Interviewer: The starting design is a 69-residue minibinder against bacterial mannose-6-phosphate isomerase.

The target is: MDRVEREARPWGGFEVLHEEAGFKVKRIEITPGERISLQLHRHRSEHWFVVLGEGLAITGNQETSVSPGASLDIGRNVKHRIENTGQCPLVFIEVQFGEVLDEGDLVRLEDDYGRAT

The binder is: SRLSAEEEAERFADVLEALAERENVPPELFKRMIQHAGDRVAERFPPEDREEVPKVVRRVIEAYRRKQQ

Here is the predicted structure of the unmutated complex.
Amino acid sequence: MDRVEREARPWGGFEVLHEEAGFKVKRIEITPGERISLQLHRHRSEHWFVVLGEGLAITGNQETSVSPGASLDIGRNVKHRIENTGQCPLVFIEVQFGEVLDEGDLVRLEDDYGRAT
Amino acid sequence: SRLSAEEEAERFADVLEALAERENVPPELFKRMIQHAGDRVAERFPPEDREEVPKVVRRVIEAYRRKQQ
């Protein structure tokens, strides 16, 4: 099995586990106390499946506590964020469907690390 | 030739099953993953071409549960 490279981010990191036209899967890990930017995507849906840790997710105007076994569906143009509210890594599988799945299909609305415009 | 809905569902299911095994995804969460992926595949085909997708989905879910026992 080939080793998958982890991509680091200020809040943790992720691995792309599978990528093809229209279908992409990531394993995302968020460090305790950190969160991804509040963001949306214009051309893809995302589907989150939590496997480890505890967190607080925002989807649209809803806040949802998540733990292992939780799942969330995020449509196109729906703002979302997830925060690790526990003391262990928060790990989830993100499955993406859409016509544009490159990392540039991203609109950051708020960012703890100064990357929002 | 293009892949059928069944063939695409099998491809996505194989990928997701392997990833779920690696990540030790609980069976009920895996069920939701595969059902969702099956729905996304089926949407890209005319209704008359979709009927085998649920069978793939059920087979893969059951196989995963057996591996987790």
């Amino acid at each position: 099995m080939d080793r998958v490279e982890r991509e680091a981010r200020p809040w943790g990191g992720f691995e792309v586990l599978h990528e093809e036209a229209g279908f992409k899967v990531k394993r995302i890990e968020i460090t305790p106390g950190e969160r991804i930017s509040l963001q949306l995507h214009r051309h893809r849906s995302e589907h989150w499946f939590v496997v480890l840790g505890e967190g607080l997710a925002i989807t649209g105007n809803q806040e949802t506590s998540v733990s292992p076994g939780a799942s969330l569906d995020i449509g196109r143009n729906v703002k979302h964020r997830i925060e690790n509210t526990g003391q262990c890594p928060l790990v989830f599988i993100e499955v993406q469907f859409g016509e544009v799945l490159d990392e540039g299909d991203l609109v950051r609305l708020e960012d703890d690390y100064g990357r929002a415009t | 030739s293009r892949l059928s809905a069944e063939e695409e569902a099998e491809r996505f299911a194989d990928v997701l099953e392997a990833l779920a095994e690696r990540e030790n995804v609980p069976p009920e969460l895996f069920k939701r993953m595969i059902q969702h992926a099956g729905d996304r595949v089926a949407e890209r085909f005319p209704p008359e071409d979709r009927e085998e997708v649920p069978k793939v989905v059920r087979r893969v879910i059951e196989a995963y549960r057996r591996k987790q026992q």

How does it sit?

Designer: Two helices lie across the target's strands. The binder's Phe12, Val15, Leu16, Leu19, Leu29 and Met33 cover a hydrophobic patch that includes target Leu17, Phe23, Val25, Phe49, Ile93 and Phe97. Binder Arg11, Arg22 and Glu23 form salt bridges with target Glu20, Glu15 and Arg27, respectively. All structures and outcomes here are computed, not measured.

Interviewer: That is our template, then. Arg22Lys alters the bridge to target Glu15, and His36Glu replaces a histidine grazing target His47 and Asp73. Upgrade or downgrade?

Designer: A predicted downgrade, with no reliable pose. Lysine may bridge less well, or glutamate may repel Asp73.

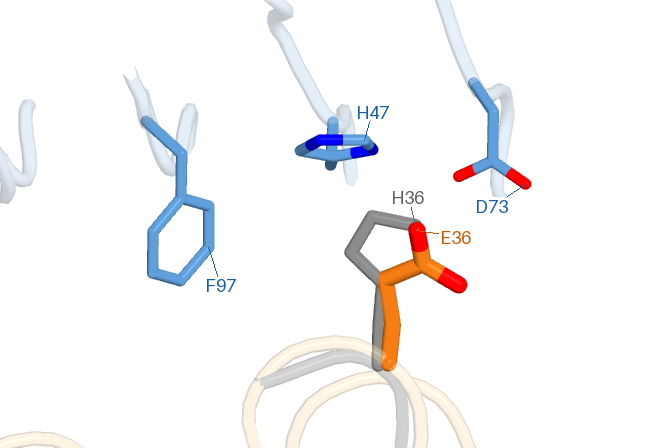
His36Glu near target His47, Asp73 and Phe97, with the old side chain gray, the new one orange and target residues blue. Dashes in these pictures mark polar contacts in a single prediction; the text goes by what most predictions agree on, which may be fewer bonds.

Interviewer: Binder Leu19 rests on target Leu17 and Val25, and binder Met33 on target Phe49 and Ile93. Do Leu19His and Met33Leu make binding less effective?

Designer: Yes, less effective in the prediction, which leaves the placement uncertain. Polar histidine may suit that greasy patch poorly, though either mutation could be responsible.

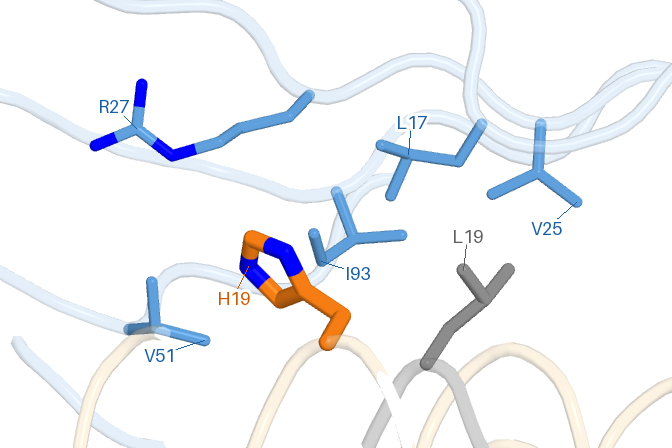
Leu19His among target Leu17, Val25 and Ile93.

Interviewer: Val15Ala trims a contact with target His18 and Phe23, and Leu29Ala one with target Phe49 and Gly69. Would that variant hold more firmly?

Designer: No, it is expected to hold less firmly. No clear pose emerges, perhaps because both helices lose hydrophobic surface.

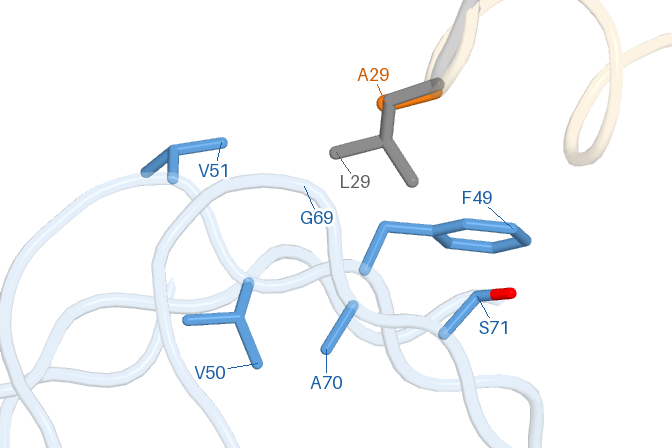
Leu29Ala beside target Phe49, Val51 and Gly69.

Interviewer: Val41Leu lengthens a residue with no consistent target contact. Would I regret ordering it?

Designer: No, predicted binding improves greatly, and this becomes the template. Leu41 reaches target Phe97, and covering that ring probably explains the gain. The pose also shifts: binder Phe12 meets target Val95 and binder Val15 meets target Val25, while binder Leu29 leaves target Phe49 and binder Arg32 loses a hydrogen bond to target Ser71.

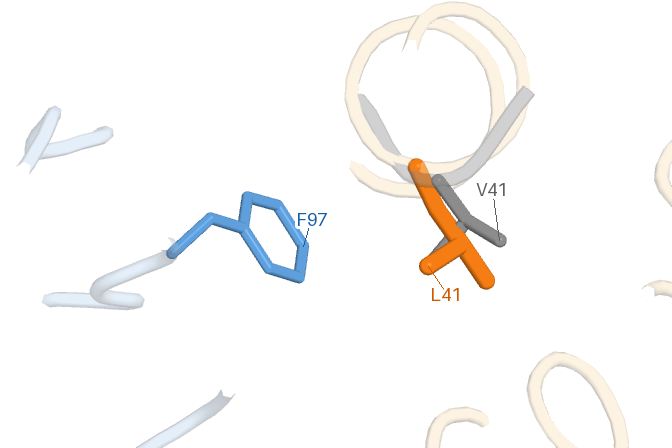
Val41Leu beside target Phe97.

Interviewer: Arg22Val removes the partner of target Glu15, and Arg32Phe replaces a residue now just brushing target Pro68 and Gly69. A step up or down?

Designer: A long step down in predicted binding, without a dependable pose. The lost salt bridge is a plausible cause, but the phenylalanine may contribute.

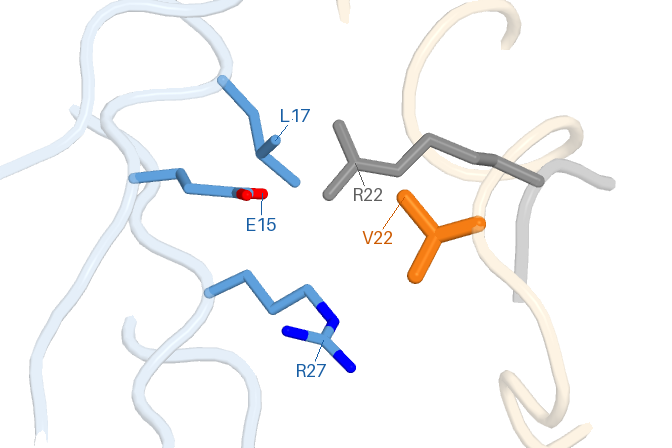
Arg22Val near target Glu15, Leu17 and Arg27.

Interviewer: Arg32Leu changes that same lightly touching residue. With it, Arg44Ile replaces an arginine that lies against target Phe97 and hydrogen-bonds to the backbone of target Gly22. Is the binder less effective?

Designer: Yes, far less, as modelled, and its position is unresolved. Isoleucine's side chain cannot make that hydrogen bond, which may be part of the cost.

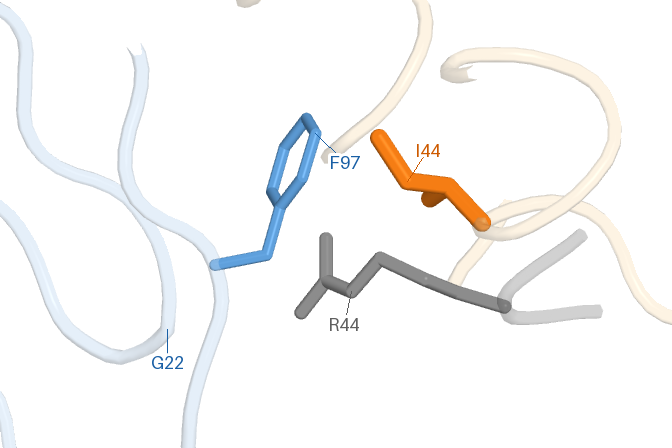
Arg44Ile near target Gly22 and Phe97.

Interviewer: Suppose we take Glu23Trp, at the bridge to target Arg27, with Leu41Asn, at the contact with target Phe97. A firmer hold?

Designer: No, a much weaker predicted hold, with no settled pose. Polar asparagine probably covers the ring poorly, though its effect can't be separated from the bulky tryptophan's.

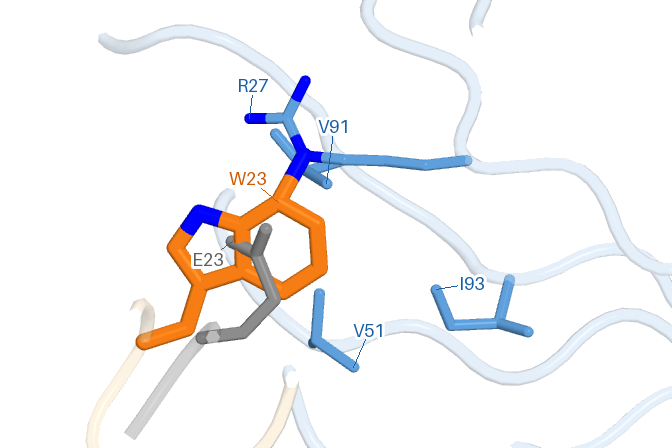
Glu23Trp near target Arg27, Val51, Val91 and Ile93.

Interviewer: Binder Val15 now sits against target His18 and Val25. Would I be sorry to order Val15Ala alone?

Designer: Probably; computed binding gets far worse, and no trustworthy pose remains. Alanine likely leaves a gap in the packing, so even this small trim matters.

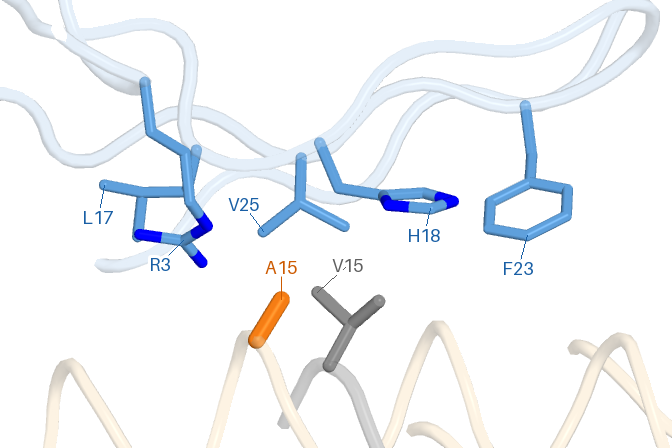
Val15Ala among target Leu17, His18, Phe23 and Val25.

Interviewer: Leu29Ala shortens a residue now on target Pro68 and Gly69, while Glu43Asn changes one with no regular target partner. Upgrade or downgrade?

Designer: A large predicted downgrade, with the placement unclear. I suspect the lost leucine packing, although Leu29Ala again comes with a second mutation.

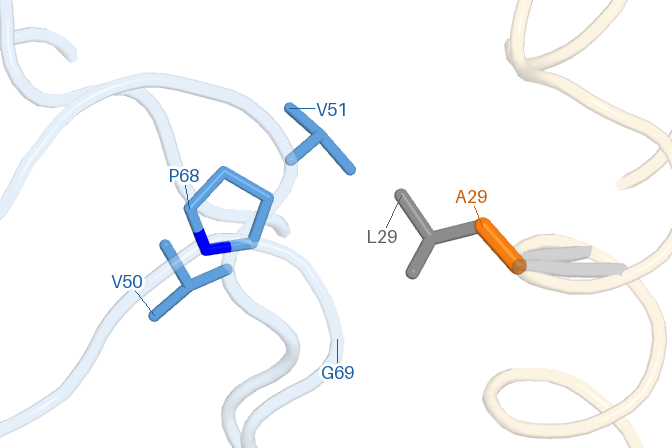
Leu29Ala near target Val51, Pro68 and Gly69.

Interviewer: Arg22Asn and Glu23Tyr replace the partners of target Glu15 and Arg27. Do they make binding less effective?

Designer: Yes, much less, by the prediction. There is no reliable pose to inspect, but giving up neighbouring salt bridges could loosen this end of the first helix.

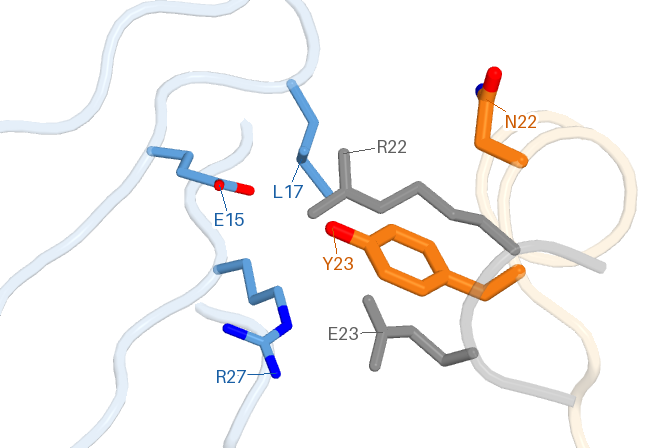
Arg22Asn and Glu23Tyr near target Glu15, Leu17 and Arg27.

Interviewer: Leu16Phe enlarges a residue skimming target Val25, Ile93 and Val95, and Arg22Val again replaces the partner of target Glu15. Would the grip be tighter?

Designer: No, the modelled grip is far looser and the pose uncertain. Phenylalanine may crowd the strands, the missing bridge may matter, or both.

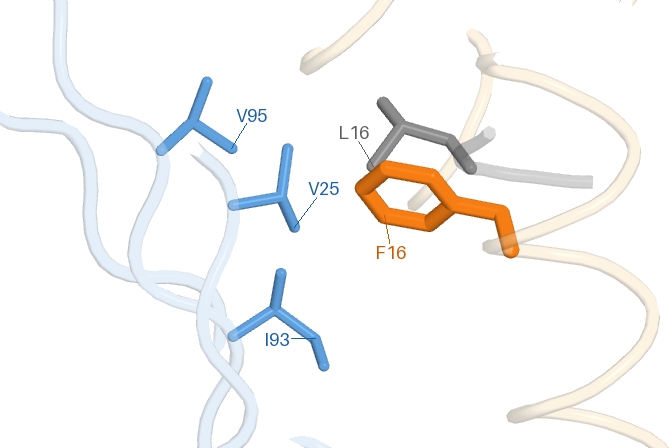
Leu16Phe facing target Val25, Ile93 and Val95.

Interviewer: Leu19Tyr changes a residue lying on target Leu17 and Ile93, and Pro27Phe one without lasting target contact. Is that an order I'd regret?

Designer: No, predicted binding is far better, and both mutations join the template. Tyr19 keeps those contacts and adds target Arg27 and Val51, while Phe27 still has no stable partner. Among other shifts, binder Arg32 settles on target Phe49 and binder Glu23 loses its salt bridge. Tyrosine's broad ring and polar tip plausibly suit this border between greasy and charged surface, but replacing proline could also help the second helix.

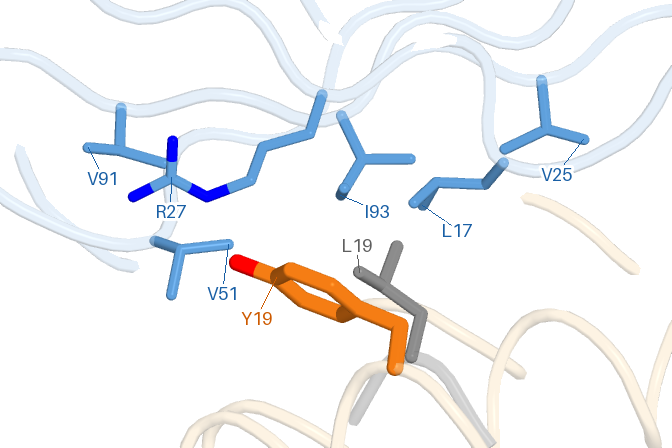
Leu19Tyr among target Leu17, Arg27, Val51 and Ile93.

Interviewer: Binder Met33 nestles against target Phe49 and Ile93. Is Met33Tyr an upgrade or a downgrade?

Designer: A steep computed downgrade, leaving no convincing pose. Flexible methionine probably fits a space that cannot take a rigid ring and its hydroxyl.

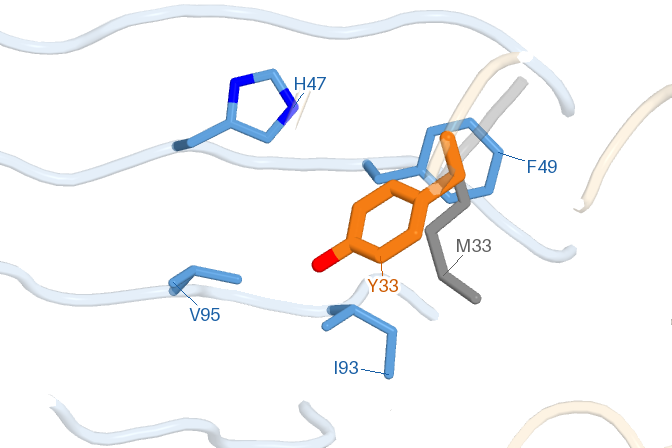
Met33Tyr near target His47, Phe49, Ile93 and Val95.

Interviewer: Binder Arg22 pairs with target Glu15 but also lies near the positive target Arg27. Does Arg22Tyr make the binder less effective?

Designer: Yes, predicted binding falls sharply. Tyrosine rests on target Met1, and binder Glu23 regains its bridge to Arg27, but apparently neither makes up for losing Glu15.

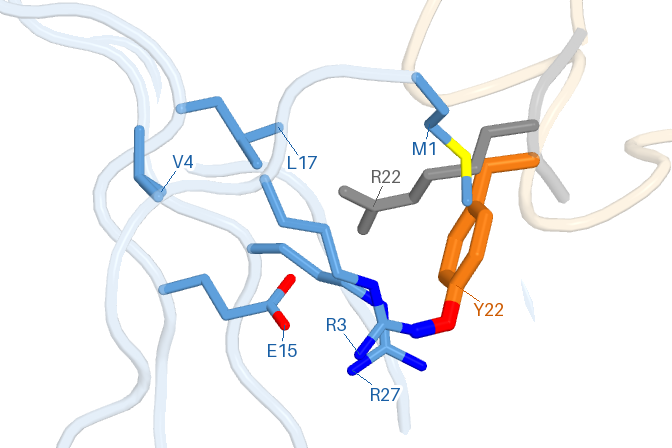
Arg22Tyr near target Met1, Glu15 and Arg27.

Interviewer: With Arg22Asn alone replacing that partner of Glu15, would the binder hold more firmly?

Designer: No, far less firmly, as modelled. Asparagine makes no persistent target contact. Together with the tyrosine variant, this suggests that the salt bridge outweighs any repulsion from target Arg27.

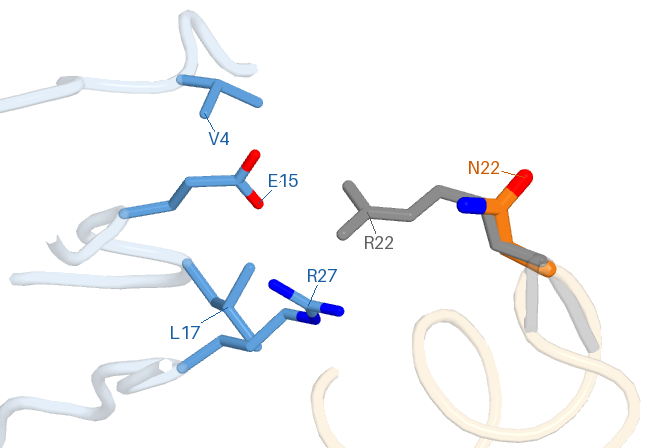
Arg22Asn near target Glu15, Leu17 and Arg27.

Interviewer: Phe12Leu changes a residue on target Phe23 and Val95, and Arg44Trp one on target Phe97. Would I regret ordering the pair?

Designer: No, predicted binding improves, and both are kept. Leu12 retains the same partners, Trp44 spans target Phe97 and Gly98, and binder His36 now leans on target His47. Tryptophan's wide face may cover that edge better, though neither mutation can be credited alone.

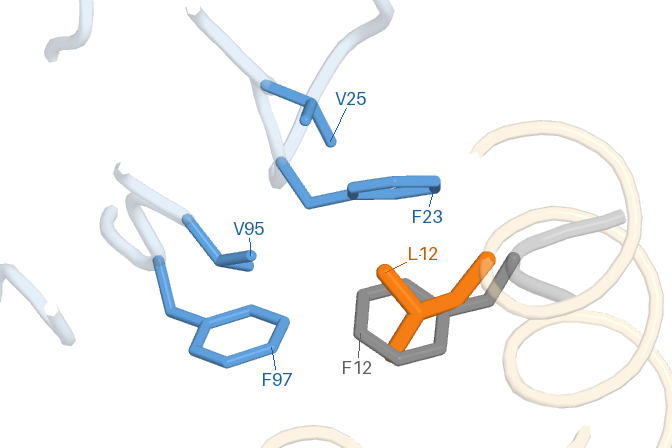
Phe12Leu among target Phe23, Val25, Val95 and Phe97.

Interviewer: Which design comes out best overall?

Designer: The one carrying Phe12Leu, Leu19Tyr, Pro27Phe, Val41Leu and Arg44Trp. It is predicted to bind far better than the start, with a confidently modelled interface.

Its sequence is: SRLSAEEEAERLADVLEAYAERENVPFELFKRMIQHAGDRLAEWFPPEDREEVPKVVRRVIEAYRRKQQ

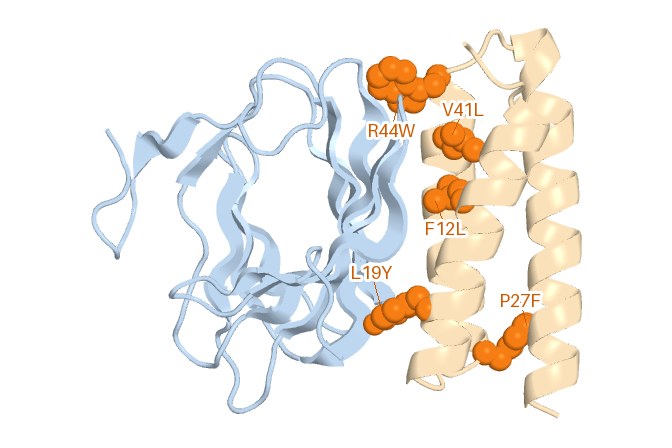
The whole complex, with the target pale blue, the binder pale orange and side chains that differ from the start as orange spheres.

Interviewer: So what does this target want from a binder?

Designer: The predictions favor closely fitted hydrophobic cover across its strands. The clearest cases on the binder are leucine at 41 to reach target Phe97, valine at 15 against target His18 and Val25, and flexible methionine at 33 on target Phe49. Tyrosine at 19, tryptophan at 44 and leucines at 12 and 29 extend that cover, though their evidence comes from paired mutations.

Around the rim, they favor complementary charge, above all binder Arg22 opposite target Glu15. Binder Arg11 and Arg40 also pair with target Glu20 and Asp73, but no variant probes them. The predictions argue against shrinking binder position 15, putting tyrosine at 33, or giving up the long, positive side chain at 22.